Biochemist: The target is a lactate utilization protein from Eubacteriales, possibly a single domain of it.

Its sequence is: MDKNIESIILKRINRTAENLRKNNMEFHFAATRADVVKIVEGMLNKGDVVTHGGSMTLKQCNIPDLLNSGDYKYIDRSAVGEDKLEQLYRASFSADAYLTSANAITEDGVLYNVDGNSNRIAAIAYGPKSVIVIAGYNKIVKNLDDAIMRVKREAAPPNCERLNNATPCYNTGECISIKDNNKSIMCDGCSSEDRICCNYLVSAYQRHKNRIKVIIVGETLGY

The starting minibinder, 65 residues long, is: GRTGEPVRLKKKDMKAKIDEVFGKAIAASEAGDDALADDWQAFAWELATLMINAPYADTEIDFID

Backbone model:
């Protein structure tokens, strides 16, 4: 990557870090995805009950391998059948740590997440003692308006493709709600039975200091 | 190149140092010395990692120049 671009990206990451901390979130920077496991290990205690949402970013950072190391009580959704998923999701609210990514992170210190089934954003909002958010720097946007657009243009369409959901955004590459002026209202969207944009969580100022721990990685990760 | 000397700066002063190191990486790249450019780039990222992970403007950061 061009070194002038890298310099600017690092300045944006620093500004984001400062504003996340002002909102009572803990922040860590990992220069590469290989550095993430070591940072997460420092956030966990042996014997912790740990679980996670579905995320390409977590896979790209080898998080499942860490959680399967034998040091933790890992609630592993891939190890159960579909008939037990609801029970597993409910158990996640009592976890010591819940690991996830973010759909967008604003430079003014806000996390933005949009879910279909919504077990992930529910766990972010309440339940687990600690929430660890891992995201590539590509998730950083200027503000909430840009976060909304990022989801509708960048995150939701490839997630629908990965999930094989026959939505308008899968078919066209962007949310049907985006107007000609490149704007959209947060809750506007398709009426597909396969819609994945059903509930919206904006995580701003946190009452519980350092419950949310954010790791931004100096690489592009996920969608 | 690098001096090998220990340096201590406050977080608020690290931005200027990192800009200086990126400037050296860019100059080396423009001169066609890709190995030197990569070395300066790696140092810039090391310093940025230390700065970003420091929580306060007055946090002191130690590194080898």
């Amino acid at each position: 990557m061009d070194k002038n671009i890298e310099s600017i990206i690092l300045k944006r990451i620093n500004r984001t870090a400062e504003n996340l901390r002002k909102n009572n979130m803990e922040f860590h920077f990992a220069a590469t995805r290989a550095d993430v496991v070591k940072i997460v290990e420092g956030m966990l205690n042996k014997g912790d009950v740990v679980t996670h949402g579905g995320s390409m970013t977590l896979k790209q950072c080898n998080i499942p391998d860490l959680l399967n190391s034998g040091d933790y009580k890992y609630i592993d959704r891939s190890a159960v059948g579909e008939d037990k998923l609801e029970q597993l999701y409910r158990a996640s609210f009592s976890a010591d740590a819940y690991l996830t990514s973010a759909n967008a992170i604003t430079e003014d210190g806000v996390l933005y997440n949009v879910d279909g089934n919504s077990n992930r954003i529910a766990a972010i909002a309440y339940g687990p003692k600690s929430v660890i958010v891992i995201a590539g720097y590509n998730k950083i946007v200027k503000n909430l308006d840009d976060a909304i657009m990022r989801v509708k243009r960048e995150a939701a369409p490839p997630n629908c493709e990965r999930l094989n959901n026959a939505t308008p955004c899968y078919n066209t590459g962007e949310c049907i709600s985006i107007k000609d002026n490149n704007k959209s209202i947060m809750c506007d969207g398709c009426s597909s039975e396969d819609r994945i944009c059903c509930n919206y969580l904006v995580s701003a100022y946190q009452r519980h200091k350092n419950r949310i721990k954010v790791i931004i990685v100096g690489e592009t990760l996920g969608y | 190149g690098r001096t090998g000397e220990p340096v201590r700066l406050k977080k608020k002063d690290m931005k200027a140092k990192i800009d200086e190191v990126f400037g050296k990486a860019i100059a080396a790249s423009e001169a066609g010395d890709d190995a030197l450019a990569d070395d300066w780039q790696a140092f810039a990222w090391e310093l940025a990692t230390l700065m970003i992970n420091a929580p306060y403007a007055d946090t002191e950061i130690d590194f080898i120049d």

Where do they meet?

Structural biologist: Two binder helices lie against the target's N-terminal helix and a neighbouring strand. The site mixes hydrophobic residues, including Leu10, Ile13 and Phe29, with charged ones such as Lys3, Glu6, Lys11 and Arg21. All structures and binding effects here are computed, and confirming them would take experiments.

Biochemist: The first trial changes binder alanine 54 to aspartate. What happens?

Structural biologist: Binding is expected to stay about the same, so the start remains the parent sequence, the one new mutations build on. This loop position loses its backbone hydrogen bond to target Arg21, and binder Lys11 loses a salt bridge with target Glu18. Binder Pro55 settles against Arg21, perhaps compensating.

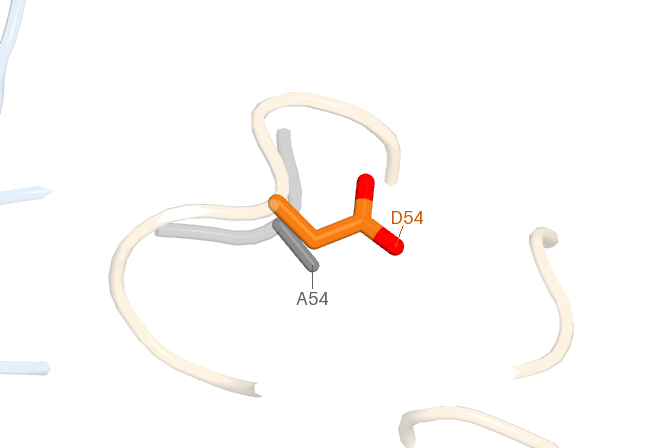
Alanine 54 to aspartate, old side chain gray and new orange, with no target residue (blue in close-ups) near enough to draw. In every panel, a dashed line is a polar contact in that particular model; some don't hold up in repeat predictions, and the text doesn't count them.

Biochemist: What about asparagine 53 to serine, ending the second helix?

Structural biologist: That is expected to hurt badly. Asn53 rests against target Phe29 and hydrogen-bonds to its backbone, whereas the variant has no reliable predicted placement. Serine may be too short to reach the strand.

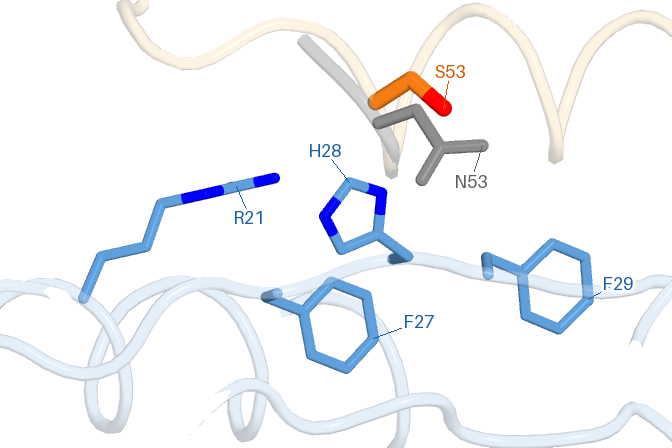
Asparagine 53 to serine, with target Arg21, Phe27, His28 and Phe29.

Biochemist: And tryptophan 45 to threonine with asparagine 53 to tyrosine?

Structural biologist: The pair is expected to hurt greatly. Trp45, midway along the second helix, hydrogen-bonds to target Glu6 and covers Leu10, Phe29, Ala31 and Gly218. Shrinking it while enlarging residue 53 leaves the binding arrangement uncertain, and either mutation could be responsible.

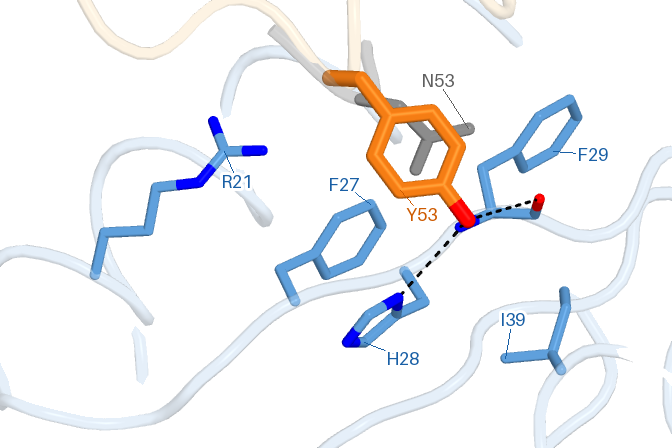
Asparagine 53 to tyrosine, with target Arg21, Phe27, His28, Phe29 and Ile39.

Biochemist: How does glutamine 41 to tryptophan fare with alanine 54 to aspartate?

Structural biologist: It is expected to hurt severely. Gln41, on the second helix, touches target Lys3 and hydrogen-bonds to Glu6; the variant gives no dependable complex. Since Asp54 alone is neutral, the bulky ring among charged residues is the likelier cause.

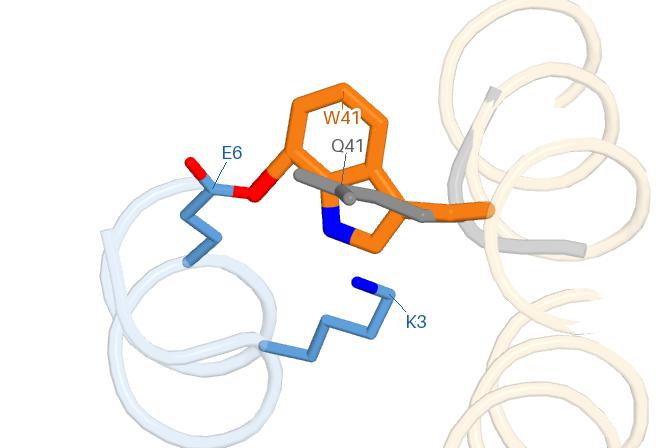
Glutamine 41 to tryptophan, beside target Lys3 and Glu6.

Biochemist: On the first helix, what does phenylalanine 22 to valine do?

Structural biologist: This mutation is expected to hurt a great deal. Phe22 lies across target Lys3, Glu6, Ser7 and Leu10. Valine probably cannot cover that stretch, and the binder's position becomes uncertain.

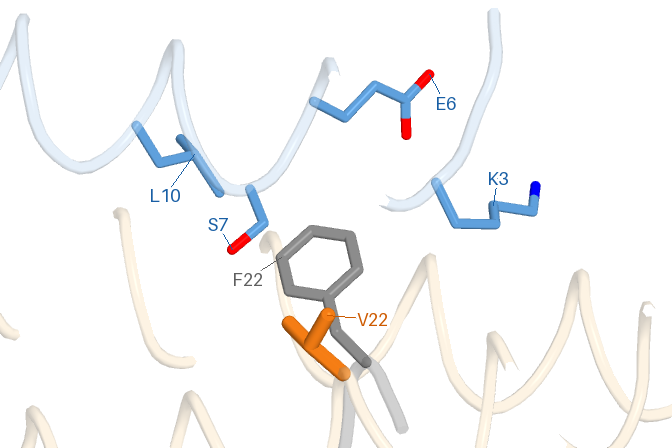
Phenylalanine 22 to valine, with target Lys3, Glu6, Ser7 and Leu10.

Biochemist: And phenylalanine 22 to leucine?

Structural biologist: Leucine is also expected to hurt badly, again without a trustworthy complex. Hydrophobicity alone seems insufficient, suggesting that this face of the target helix suits a broad, flat ring.

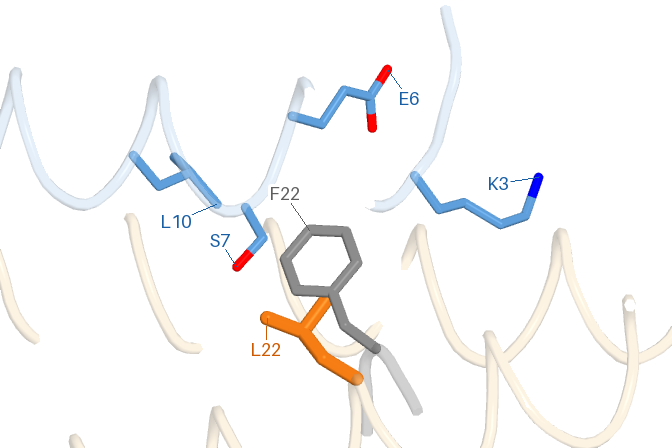
Phenylalanine 22 to leucine, with target Lys3, Glu6, Ser7 and Leu10.

Biochemist: What about tryptophan 45 to aspartate plus isoleucine 52 to phenylalanine?

Structural biologist: Together they are expected to hurt severely. Ile52, late in the second helix, nestles among target Ile13, Asn14, Phe27 and Phe29. Phenylalanine might crowd them, and Asp45 might repel target Glu6, but the variant cannot be placed reliably and neither effect is isolated.

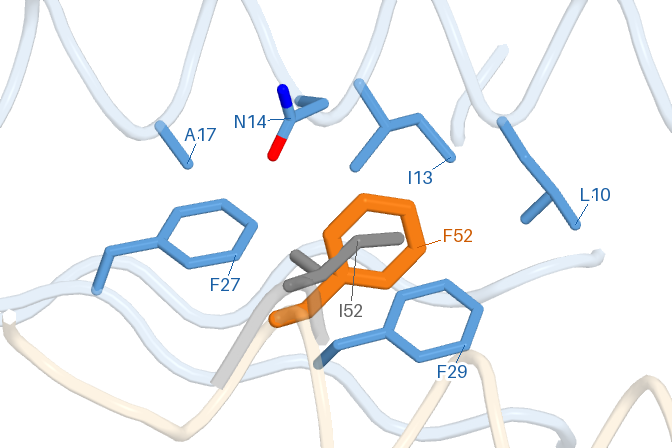
Isoleucine 52 to phenylalanine, among target Ile13, Asn14, Phe27 and Phe29.

Biochemist: And serine 29 to aspartate with alanine 37 to glycine, one on each helix?

Structural biologist: These are expected to help, and both enter the parent sequence. Binder Ser29 has no consistent contact, while Asp29 lies against target Lys3 and forms a salt bridge. Residue 37 only grazes Lys3 either way. Charge pairing is a plausible explanation, though glycine could contribute.

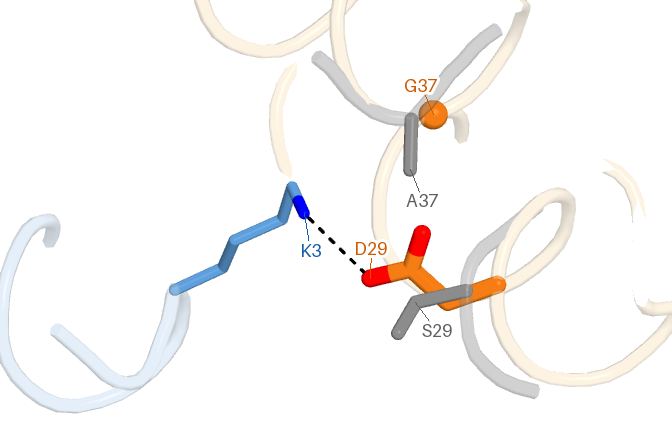
Serine 29 to aspartate and alanine 37 to glycine, near target Lys3.

Biochemist: What does aspartate 19 to lysine do?

Structural biologist: It is expected to hurt. Asp19, on the first helix, forms a salt bridge with target Lys11, while Lys19 finds no lasting partner. Losing the complementary charge probably explains it.

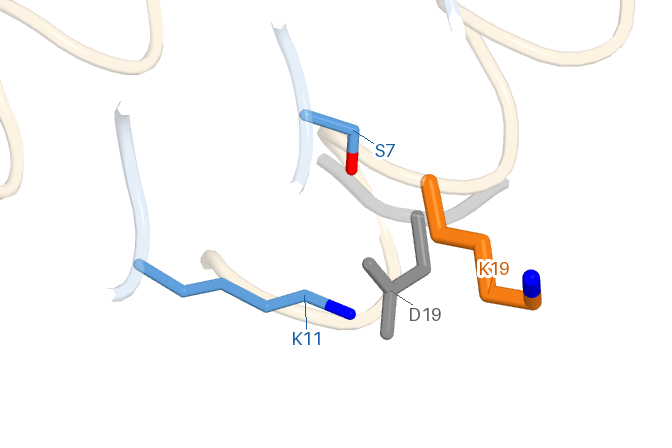
Aspartate 19 to lysine, with target Ser7 and Lys11.

Biochemist: And isoleucine 52 to valine?

Structural biologist: That is expected to hurt greatly, leaving no convincing bound arrangement. Valine is only one carbon smaller, so the hollow between target Ile13, Phe27 and Phe29 apparently needs filling closely.

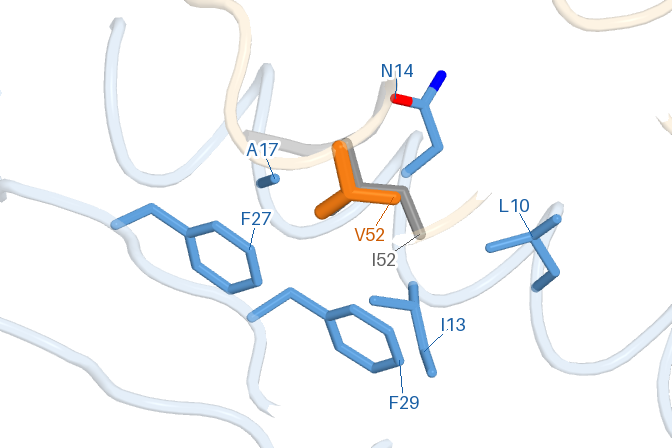
Isoleucine 52 to valine, among target Ile13, Asn14, Phe27 and Phe29.

Biochemist: How about tryptophan 45 to isoleucine?

Structural biologist: Little change is expected, so the parent sequence stays. Of tryptophan's broad contacts, isoleucine keeps only packing against target Glu6. However, binder Gln41 gains hydrogen bonds to target Lys3 and the Met1 backbone, which may offset the loss.

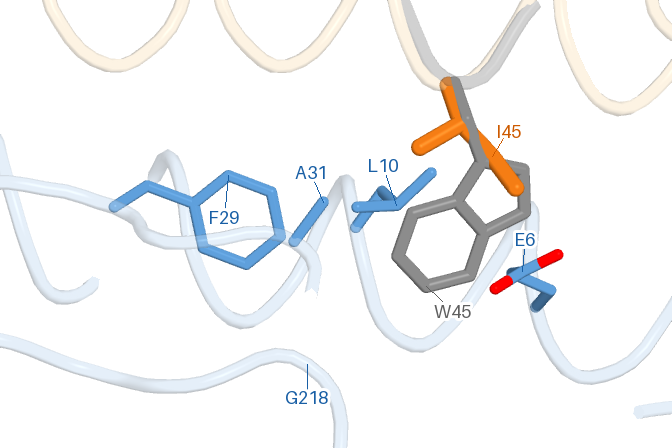
Tryptophan 45 to isoleucine, with target Glu6, Leu10, Phe29 and Ala31.

Biochemist: And tryptophan 45 to arginine?

Structural biologist: Arginine is expected to help and is carried forward. It gives up target Leu10, Phe29 and Gly218, still touches Glu6 and Ala31, and forms a salt bridge with Glu6. Binder Gln41 gains the same bonds as with isoleucine, so the advantage probably comes from how arginine pairs with Glu6.

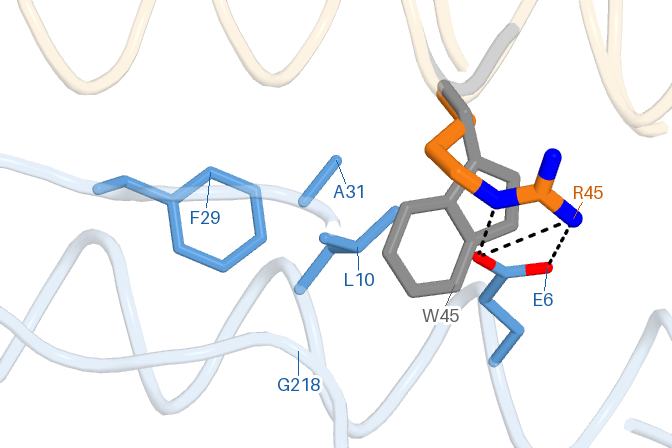
Tryptophan 45 to arginine, with target Glu6, Leu10, Phe29 and Ala31.

Biochemist: What follows from aspartate 38 to valine with alanine 54 to isoleucine?

Structural biologist: The combination is expected to hurt badly, and the binder has no dependable placement. Valine cannot keep Asp38's salt bridge from the second helix to target Lys3, while isoleucine might disturb the loop's backbone bond to target Arg21. Either could matter.

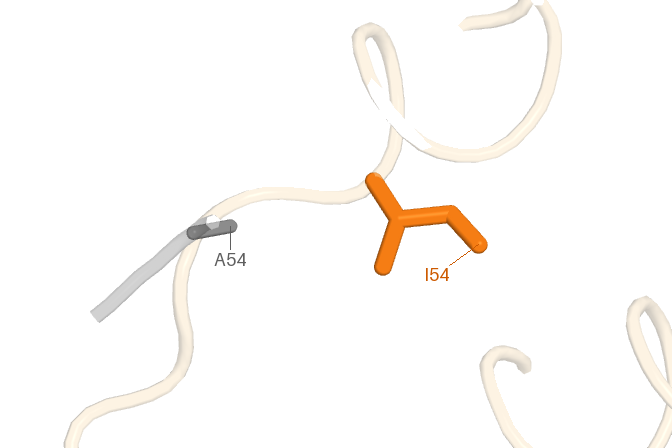
Alanine 54 to isoleucine, overlaid on the parent sequence's pose, with no target residue near enough to draw.

Biochemist: And aspartate 19 to glutamate with isoleucine 52 to leucine?

Structural biologist: They are expected to make little difference, and neither is kept. Glu19 preserves the salt bridge and leans against target Lys11. Leu52 loses target Phe27 but retains Ile13, Asn14, Phe29 and the backbone bond to Arg21, while binder Arg45 loses packing against target Glu6. Conserving charge and bulk seems sufficient here.

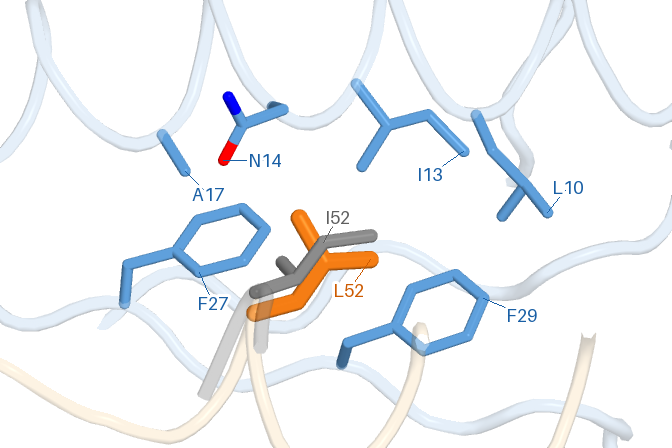
Isoleucine 52 to leucine, among target Ile13, Asn14, Phe27 and Phe29.

Biochemist: What about lysine 15 to glutamine with threonine 59 to aspartate?

Structural biologist: This pair is expected to help and joins the parent sequence. On the first helix, Lys15 merely brushes target Asn14, whereas Gln15 rests against target Lys11. Binder Pro55 meets target Arg21 as Ala54 loses its bond there. Loop residue 59 has no stable contact either way. Both mutations make the binder more negative, which may suit the target's basic residues.

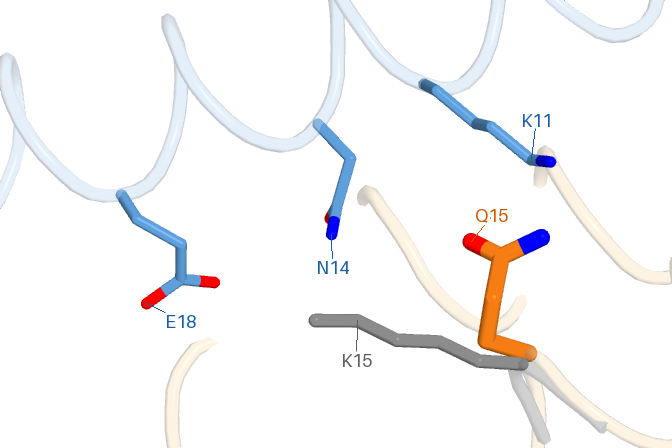
Lysine 15 to glutamine, with target Lys11, Asn14 and Glu18.

Biochemist: And glutamine 15 to glutamate plus proline 55 to glutamate?

Structural biologist: They are expected to hurt severely. Glu15 and binder Lys11 gain hydrogen bonds to target Asn14, but Glu15 leaves target Lys11 and sits near target Glu18. Glu55 loses proline's contact with target Arg21. Repulsion and lost packing may both contribute.

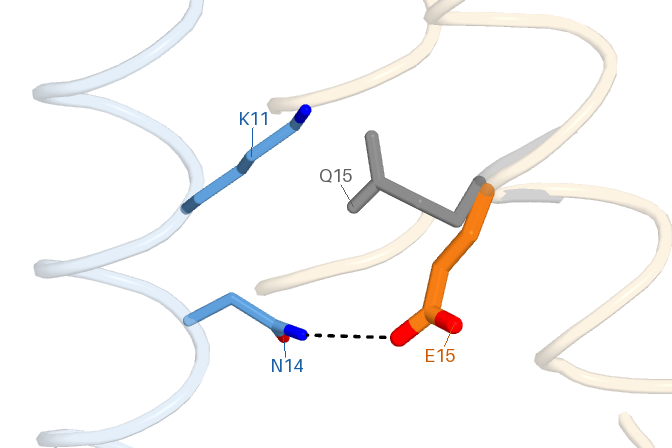
Glutamine 15 to glutamate, with target Lys11 and Asn14.

Biochemist: How does arginine 45 to lysine do with alanine 54 to asparagine?

Structural biologist: It is expected to hurt. Lys45 keeps the salt bridge with target Glu6 and adds a hydrogen bond to the Ala31 backbone, while residue 54 still only skims target Arg21. Binder Ile26 loses target Asn4, but the contacts offer no clear explanation.

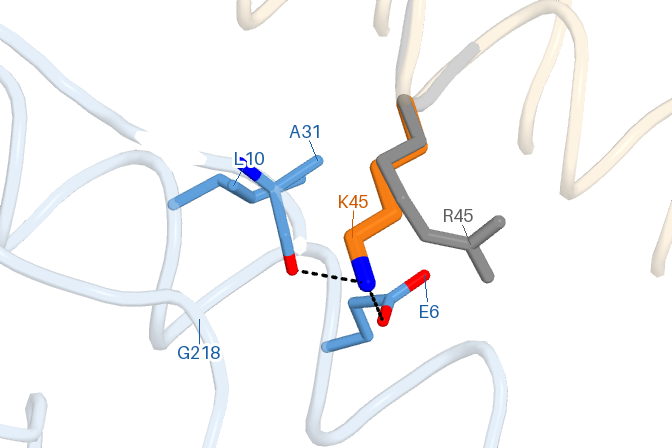
Arginine 45 to lysine, with target Glu6, Leu10, Ala31 and Gly218.

Biochemist: And proline 6 to arginine with aspartate 29 to serine?

Structural biologist: Binding is expected to hold steady, and the parent sequence is unchanged. Residue 6, in a binder strand, has no persistent target contact in either form. Ser29 touches target Lys3 and replaces the salt bridge with a hydrogen bond, so that charge may be dispensable.

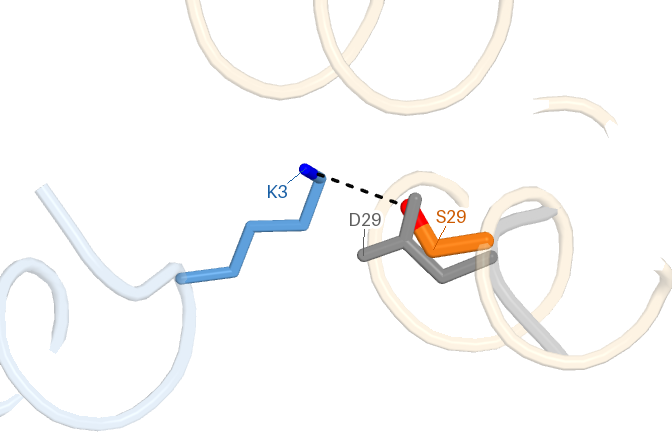
Aspartate 29 to serine, beside target Lys3.

Biochemist: Which design comes out best?

Structural biologist: The predictions favor this one: GRTGEPVRLKKKDMQAKIDEVFGKAIAADEAGDDALGDDWQAFARELATLMINAPYADDEIDFID

It carries lysine 15 to glutamine, serine 29 to aspartate, alanine 37 to glycine, tryptophan 45 to arginine and threonine 59 to aspartate. Its interface is confidently modelled, and it is expected to bind far better than the start.

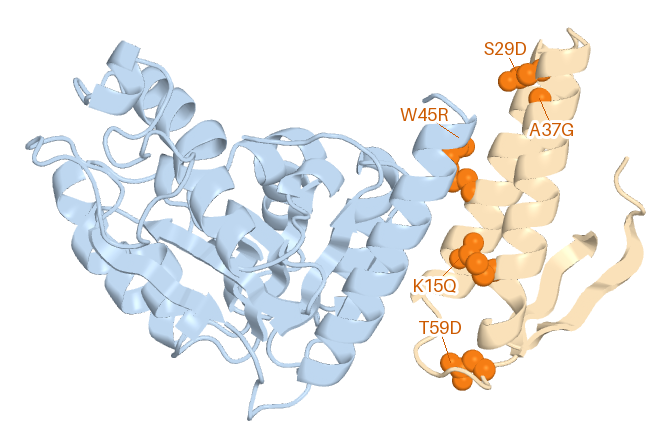
The whole complex, target pale blue and binder pale orange, with side chains that differ from the start as orange spheres.

Biochemist: So what does this target want from a binder?

Structural biologist: The predictions favor closely fitted anchors: an aromatic ring at binder position 22 against the target helix, isoleucine or possibly leucine at 52, and asparagine at 53 to reach the backbone of target Phe29.

Around these, they favor complementary polar groups: an acid at 19 and neutral glutamine at 15 for target Lys11, glutamine at 41 and arginine at 45 for target Glu6, and aspartate at 38 with aspartate or serine at 29 for target Lys3. The evidence for 15, 29, 38 and 41 comes only from paired mutations.

They argue against shrinking the anchors or putting a positive charge at 19 and, more tentatively, against bulky rings at 41, 52 or 53 and glutamates at 15 and 55.